A binder for Rpo6, a small subunit of archaeal RNA polymerase, has to solve a problem of mixed chemistry. The site in question, on the protein from the TACK group, combines a helix bearing both charged and greasy side chains, a short loop, and a β-strand whose edge offers backbone hydrogen bonds. Covering the nonpolar surface while leaving the polar groups with partners is a delicate fit.

The target sequence is: MSKGNTSSSKFQVKIGPPWLTRFEKARILGIRALQISFGAPVLIPVEESENIDAIKIAERELEMGVLPIVIVRWTPEGRVQDIPLKFLKLSPP

The starting binder is a 123-residue nanobody: QVQLQESGGGLVQAGGSLRLSCAASGRISDLYLVGWFRQAPGKEREFVTAISGSGGSTNYADSVKGRFTISRDNAKNTAYLQMNSLKPEDTAVYYCAGFTLYIYSNGPDPLYWGQGTQVTVSS

Predicted starting complex, target first:
């Protein structure tokens, strides 16, 4: 990982598409739901009137952009990029 | 890769106290969430408490609120569980667990477990 400034305005996705892939989304949601089931603090307001499961909470957190997650992409040739989730679109165009 | 090792378990009388330690090797500063879980004989593993990294946020299972306190010392690569006012119902193997912020698209899961330490509370 380079020693660059990751909060700069010129972040570029160099490996894979500029959006969160369906596989990556599924992993994020599964891992976050597991954290929530383990009692991790929820990062959004949650209404008790709904029967709220951990996956639905994780989906809302992802949509609200509050997850401080870094996606790591790599290629068989040995290229690696750490991509803060905030720099990925949530859906393909 | 982070490896976790618990210590500090043992036998204690009801009403007593114990302090568990979870020593990390590797990059504990990468851990977003560090927590403690426990498993009594014949029961499923259950959540006890967790603490977030730099945010200092904590969460506790209702059964331990007011009696247990989680903390972490990133400089020492260690998380702690202070257990006070222990009850026989707290008897279990206690596990440390950690999550990183880094999620590999096609790599290992970001969840790490320790080996466990036995806590036995006699009446």
């Amino acid at each position: 990982m380079s020693k660059g400034n990751t909060s700069s305005s010129k972040f570029q996705v160099k490996i894979g598409p500029p959006w969160l892939t369906r596989f990556e989304k599924a992993r994020i949601l599964g891992i976050r739901a597991l954290q929530i089931s383990f009692g991790a603090p929820v990062l959004i307001p949650v209404e008790e009137s709904e029967n709220i499961d951990a996956i639905k909470i994780a989906e809302r957190e992802l949509e609200m952009g509050v997850l401080p997650i870094v996606i790591v992409r790599w290629t068989p040739e040995g290229r690696v990029q750490d991509i803060p989730l905030k720099f990925l679109k949530l859906s393909p165009p | 890769q982070v490896q976790l090792q618990e210590s500090g378990g043992g036998l204690v009388q009801a009403g007593g106290s114990l302090r568990l330690s979870c020593a990390a090797s590797g990059r504990i500063s990468d851990l977003y969430l560090v927590g403690w879980f426990r498993q009594a004989p014949g029961k499923e593993r259950e959540f006890v408490t967790a603490i977030s990294g730099s945010g200092g946020s904590t969460n506790y299972a209702d059964s331990v609120k007011g009696r247990f306190t989680i903390s972490r010392d990133n400089a020492k690569n260690t998380a702690y569980l202070q257990m006070n006012s222990l009850k026989p119902e707290d008897t279990a193997v206690y596990y440390c667990a950690g999550f990183t912020l880094y999620i590999y698209s096609n790599g290992p899961d970001p969840l790490y477990w320790g080996q466990g330490t036995q806590v036995t509370v006699s009446s």

Residues are numbered sequentially along each chain, with no antibody numbering scheme. Plausible as they may seem, all the structures and binding effects here are computed, not measured.

In the starting model, the nanobody's CDR3 loop pairs with the target strand at Val70 and Val72 and leans against the helix around Arg27 and Ile31. CDR1, CDR2 and the framework gather around the target's Gln35, Phe38 and the Gly39–Pro41 loop. Every substitution below is in the binder, and each variant is compared with the parent sequence, meaning the best design up to that point.

The binder with Ser52→Phe is predicted to be a stronger hit than the parent sequence. This CDR2 serine makes no lasting contact, whereas phenylalanine lies against the target's Gly39, Ala40 and Pro41. A flat ring suits such a shallow stretch of loop, and covering it probably outweighs the packing lost at the binder's Asn59 and Asn106. Phe52 is carried forward.

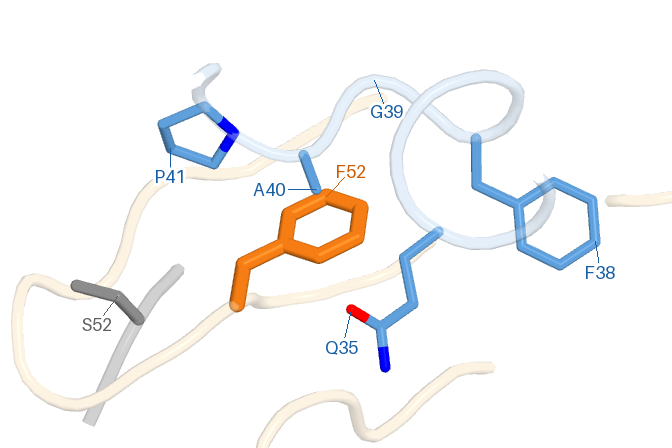
Ser52→Phe beside target Gly39, Ala40 and Pro41, with the old side chain in gray, the new one in orange and target residues in blue. Only one of the repeated predictions is pictured each time, with dashes for its possible hydrogen bonds; the discussion ignores those that don't recur across predictions.

Ser105→Val, compared with the parent sequence, produces looser predicted binding. In CDR3, Ser105 hydrogen-bonds to the target's Glu24 while its backbone pairs with Val72. Valine has no hydroxyl to offer the carboxylate, which is one possible cause, but the variant has no reliable modelled pose to check.

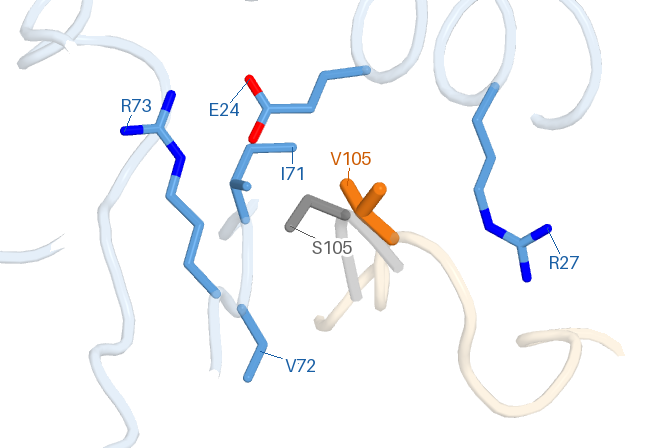
Ser105→Val with target Glu24, Arg27 and Val72.

With Leu101→Ser, predicted binding stays about where it is. This CDR3 position gives up its packing against the target's Pro68 but keeps its backbone hydrogen bond to Val70, suggesting that the main chain does the useful work here. The parent keeps leucine.

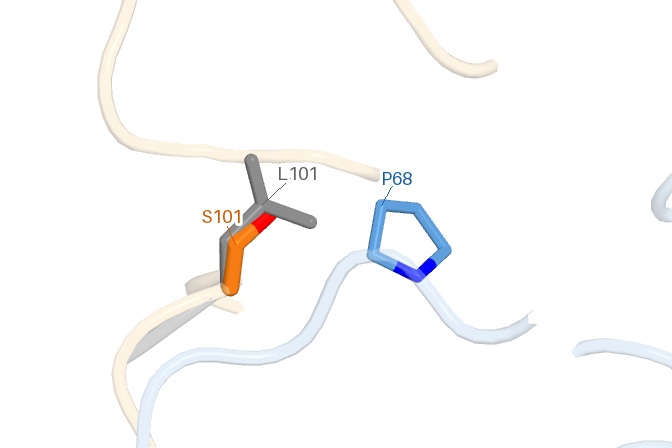
Leu101→Ser next to target Pro68.

Ser105→Tyr makes for a weaker predicted hit than the parent. Again the complex cannot be modelled with confidence. Tyrosine does have a hydroxyl, but at the far end of a large ring. Taken with valine, this suggests that the spot between the target's Glu24 and Val72 calls for a side chain both small and polar.

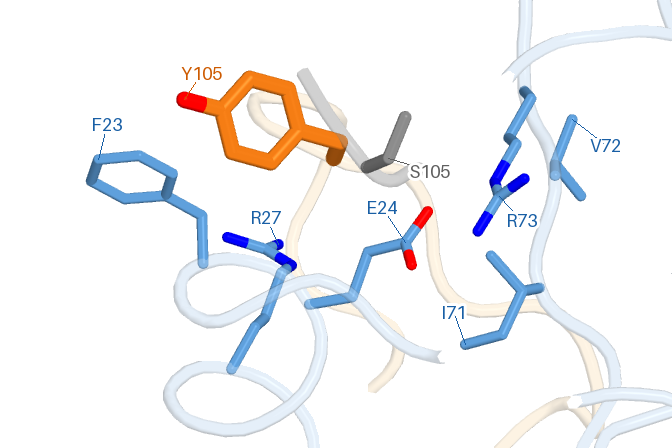
Ser105→Tyr among target Phe23, Glu24, Arg27 and Val72.

Gly107→Gln produces much looser binding than the parent in the prediction. The CDR3 glycine hydrogen-bonds through its backbone to the target's Arg27, and the glutamine variant yields no trustworthy pose. Glycine can adopt backbone angles that are costly for other residues, and the loop may rely on that freedom.

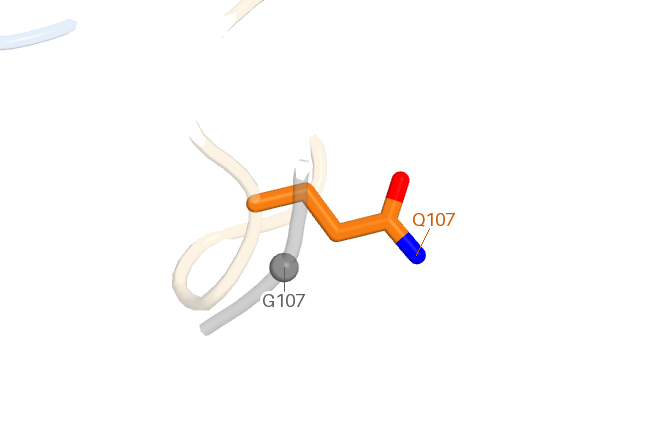
Gly107→Gln, with no target residue near enough to be drawn.

What happens with Phe52→Tyr is that predicted binding goes down. The ring still covers the target's Gly39, Ala40 and Pro41, and the tyrosine even adds a hydrogen bond to the Gly39 backbone. The contacts alone do not explain the loss, though a new hydrogen bond need not repay the cost of taking a hydroxyl out of water.

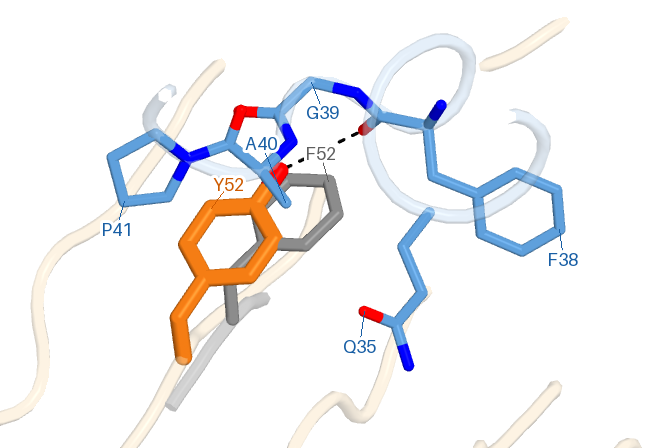
Phe52→Tyr against target Gly39, Ala40 and Pro41.

The binder with Gly107→Leu is expected to be a far weaker hit than the parent. As with glutamine, no dependable pose emerges to show what becomes of the backbone bond to the target's Arg27. A polar and a greasy replacement faring alike points toward a problem of loop shape or space.

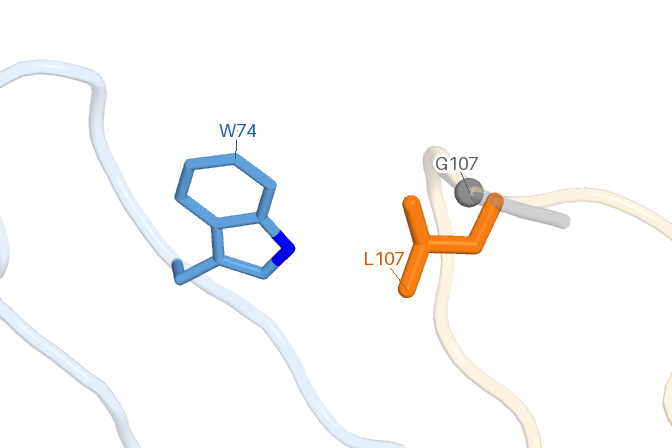
Gly107→Leu near target Trp74.

Leu33→Met + Asp109→Glu, set against the parent, produces much tighter predicted binding. In CDR1, position 33 rests on the target's Phe38 both before and after, and flexible methionine may fit the ring more closely. In CDR3, the salt bridge from Asp109 to the target's Arg27 gives way to a glancing contact from glutamate.

Elsewhere, the binder's Asn59 regains its packing on Gly39 and Asn106 its hydrogen bond to Trp74, while Gly107 loses its bond to Arg27. These shifts do not clearly account for so large a gain, and neither substitution can be credited alone. Both join the parent sequence.

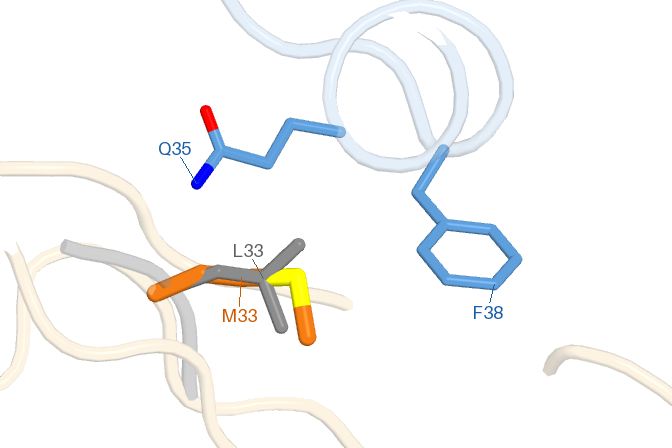
Leu33→Met, one substitution of the pair, beside target Gln35 and Phe38.

When Phe52→Tyr is made in this new parent, predicted binding drops sharply. Phenylalanine here spans the target's Phe38 through Pro41, but tyrosine slides away from Phe38 and Gly39 toward Leu43. The binder's Asn59 also moves its hydrogen bond from the Phe38 backbone to that of Gly39. In both backgrounds, this patch seems to prefer a ring without a polar tip.

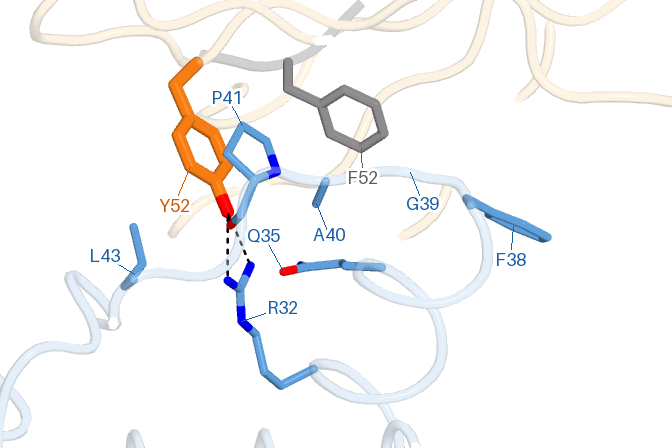
Phe52→Tyr with target Phe38, Gly39, Ala40, Pro41 and Leu43.

Pro108→Arg gives a weaker predicted hit than the parent. The backbone at this CDR3 position still bonds to the target's Arg27. Despite some new packing along the strand, the binder's Tyr102 leaves Asp82 and Asn106 loses its hydrogen bond to Trp74. Removing proline may relax the loop, and a positive charge is probably a poor neighbor for Arg27.

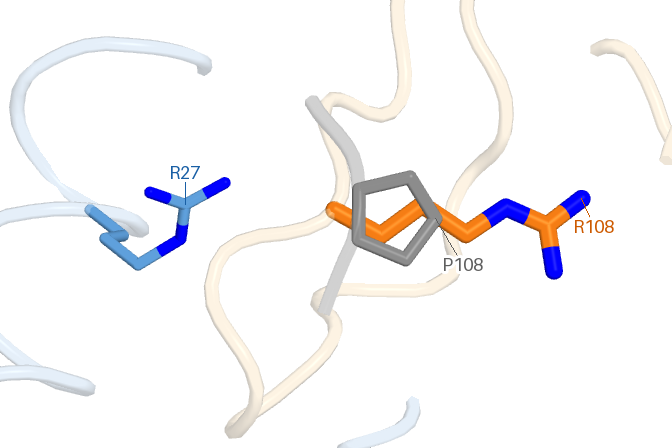
Pro108→Arg alongside target Arg27.

Glu109→Trp yields predicted binding equivalent to the parent's. Where glutamate only grazes the target's Arg27, tryptophan packs on Ile31, and the binder's Gly107 recovers its bond to Arg27. The added contact brings no evident benefit, so this position looks tolerant. Glu109 stays.

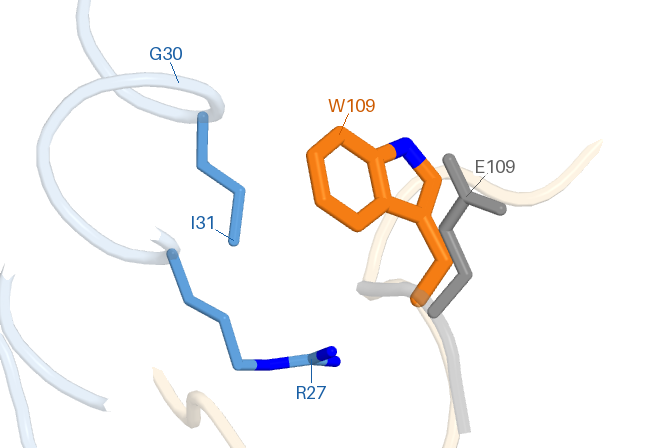
Glu109→Trp near target Arg27 and Ile31.

With Tyr102→Leu + Tyr104→Ile, predicted binding falls a long way. These CDR3 tyrosines lie across the target's Val70 and Val72, with Tyr102 extending to Asp82 and Tyr104 to Trp74. The smaller replacements keep the valines but reach neither outer residue, and the binder's Ile103, between them, shifts off Ile31. Broad rings seem to cover this strand better, although the loss cannot be assigned to either substitution alone.

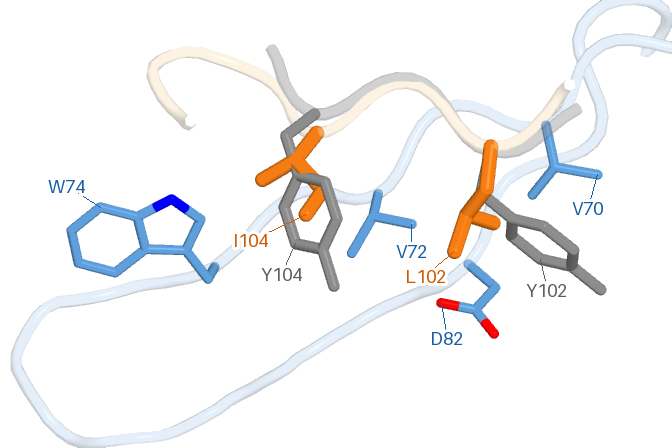
Tyr102→Leu + Tyr104→Ile over target Val70, Val72, Trp74 and Asp82.

The binder carrying Asn106→Ile comes out as a stronger predicted hit than the parent. Asparagine at this CDR3 position packs on and hydrogen-bonds to the target's Trp74. Isoleucine bonds to it through the backbone instead, and neighboring Gly107 regains its bond to Arg27. Since the new side chain shows no steady packing, the gain may come from how a β-branched residue shapes the loop. Ile106 is carried forward.

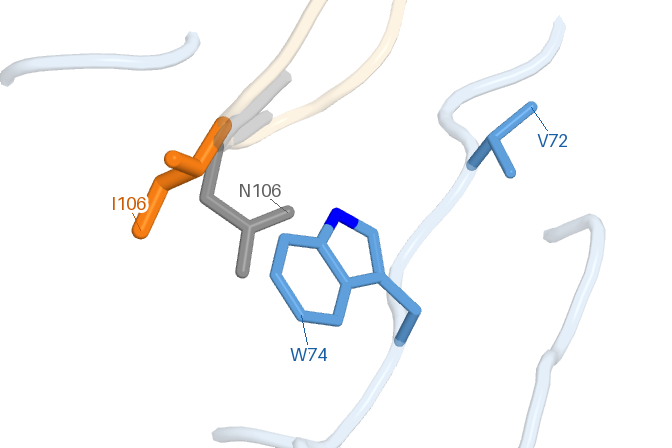
Asn106→Ile beside target Val72 and Trp74.

Phe99→Leu + Pro110→Tyr produces far looser predicted binding than the parent. At the base of CDR3, Phe99 spans the target's Ile31, Leu34, Gln35 and Phe38, and leucine falls short of Ile31. Tyr110 keeps proline's contact with Ile31 and also presses on Arg27. That arginine loses its bond to the binder's Gly107, along with the salt bridge that Glu109 makes in the current parent. Thinner packing, crowding of Arg27, or both could be responsible.

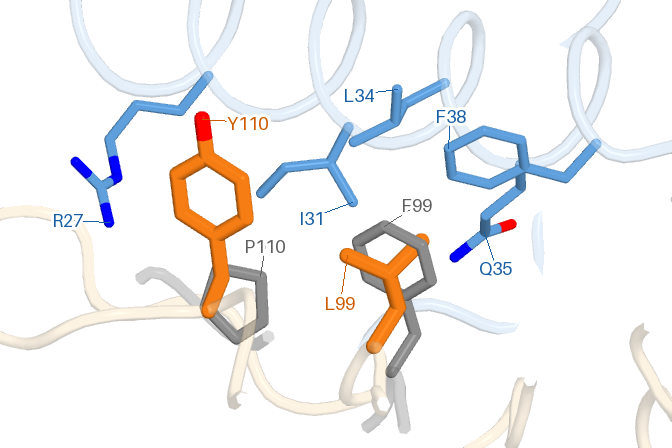
Phe99→Leu + Pro110→Tyr along target Arg27, Ile31, Leu34, Gln35 and Phe38.

What Ile103→Ala does to predicted binding is send it steeply down. This CDR3 isoleucine nestles among the target's Ile28, Ile31 and Ile69, where helix meets strand. Alanine preserves the backbone bonds to Val70 and Val72 but loses all that packing, and the binder's Glu109 salt bridge goes too. Strand pairing apparently cannot make up for leaving this hydrophobic recess empty.

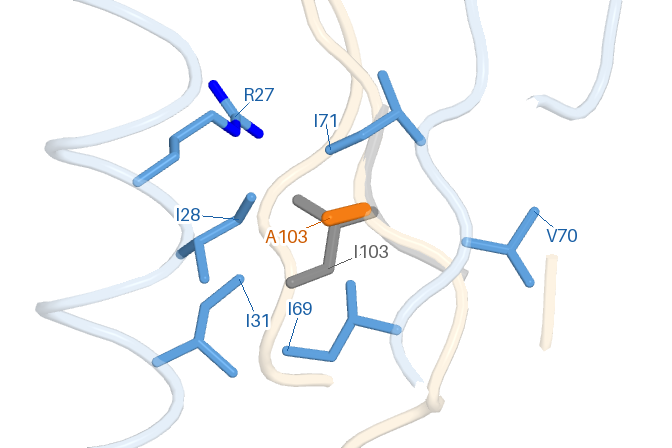
Ile103→Ala amid target Ile28, Ile31, Ile69 and Val70.

Tyr32→Ser makes the binder a much weaker predicted hit than the parent. In CDR1, the tyrosine packs against the target's Gln35. Serine hydrogen-bonds to that residue instead, while the binder's Phe52 loses touch with Phe38 and Ser57 with Pro41. The ring may therefore help seat the neighboring CDR2 as well as covering Gln35.

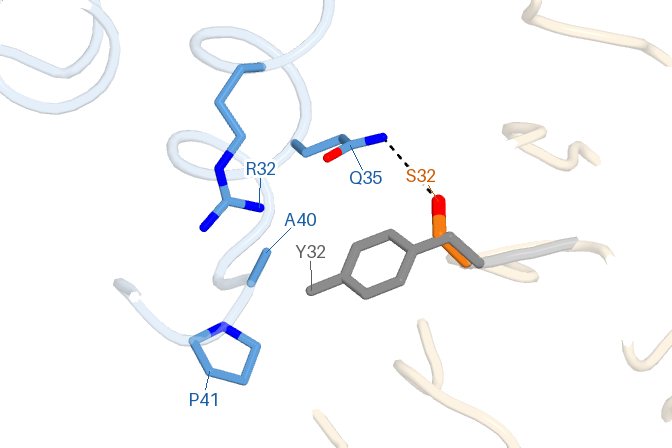
Tyr32→Ser with target Arg32, Gln35 and Pro41.

Tyr32→Phe, compared with the parent, loosens predicted binding, though less than serine does. The ring stays on the target's Gln35, but the binder's Phe52 again parts from Phe38. Tyrosine's hydroxyl seems to contribute something, yet it has no steady hydrogen bond with the target to explain why.

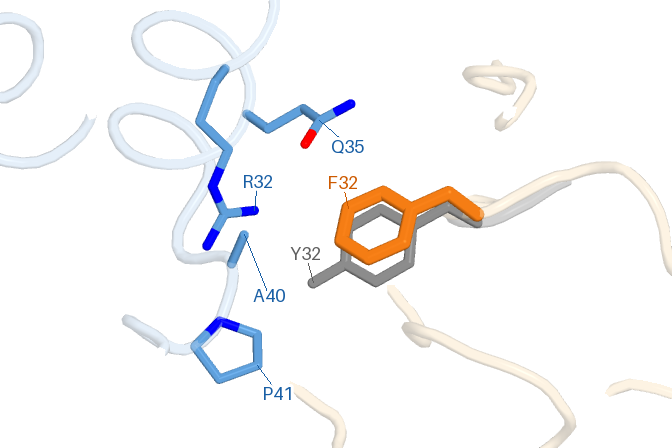
Tyr32→Phe with target Arg32, Gln35 and Pro41.

With Tyr32→Lys, predicted binding goes down sharply. Lysine abandons the target's Gln35 without finding another stable partner, and the binder's Glu109 loses its salt bridge. The target's nearby Arg32 may make a positive charge unwelcome, but the common thread with serine is the missing ring.

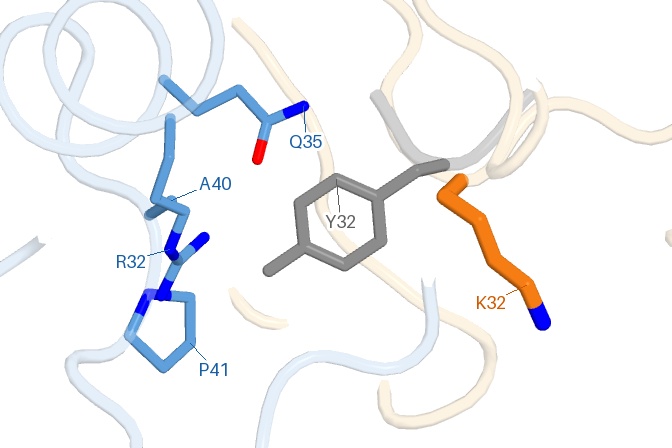
Tyr32→Lys with target Arg32, Gln35 and Pro41.

The binder with Gly107→Leu, now in the Ile106 background, is a far weaker predicted hit than the parent. This time there is a pose to inspect. The backbone at 107 bonds to the target's Trp74 in place of Arg27, and the binder's Ile106 packs on Trp74 while Tyr104 loses it. Such a rearrangement supports the idea that glycine sets the loop's shape.

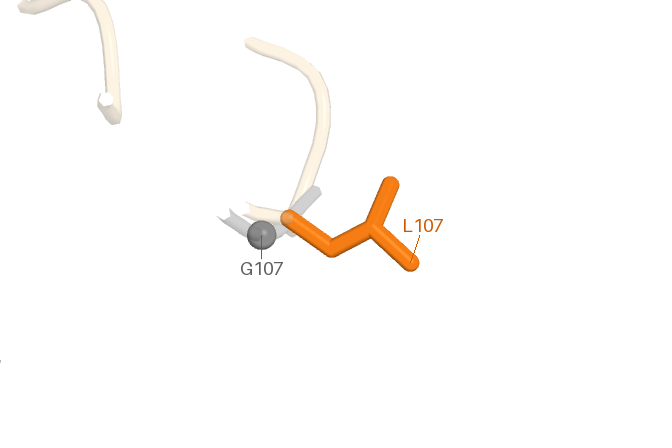
Gly107→Leu in the Ile106 background, with no target residue close enough to appear.

The best design overall combines Leu33→Met, Ser52→Phe, Asn106→Ile and Asp109→Glu. It is predicted to bind far better than the starting nanobody, and its interface is modelled with confidence.

Its sequence is: QVQLQESGGGLVQAGGSLRLSCAASGRISDLYMVGWFRQAPGKEREFVTAIFGSGGSTNYADSVKGRFTISRDNAKNTAYLQMNSLKPEDTAVYYCAGFTLYIYSIGPEPLYWGQGTQVTVSS

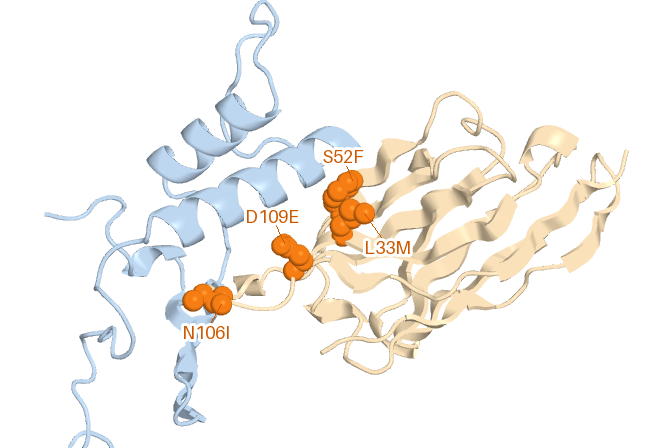
The whole final complex, with the target in pale blue, the binder in pale orange and the side chains that differ from the start as orange spheres.

For this target, the predictions favor a CDR3 that pairs its backbone with Val70 and Val72 and backs that pairing with well-fitted side chains. The binder's position 103 wants a substantial hydrophobe such as isoleucine among the target's Ile28, Ile31 and Ile69, and 105 a small hydroxyl for Glu24. The loop does best with Ile106, Gly107 and Pro108. Tyr102 and Tyr104 over the strand, and Phe99 and Pro110 on the helix, are worth keeping, though they were tested only in pairs. Positions 101 and 109 appear more forgiving.

At the other end of the site, the models favor the binder's Tyr32 against the target's Gln35 and Phe52 across Phe38–Pro41. Met33 joins the framework's Phe37 and Phe47 around the target's Phe38, although its benefit is seen only together with Glu109. They argue against a side chain at 107, bulk at 105, arginine at 108, a hydroxyl on the ring at 52, and trading the packing at 32 or 103 for a small residue, even one that offers a hydrogen bond.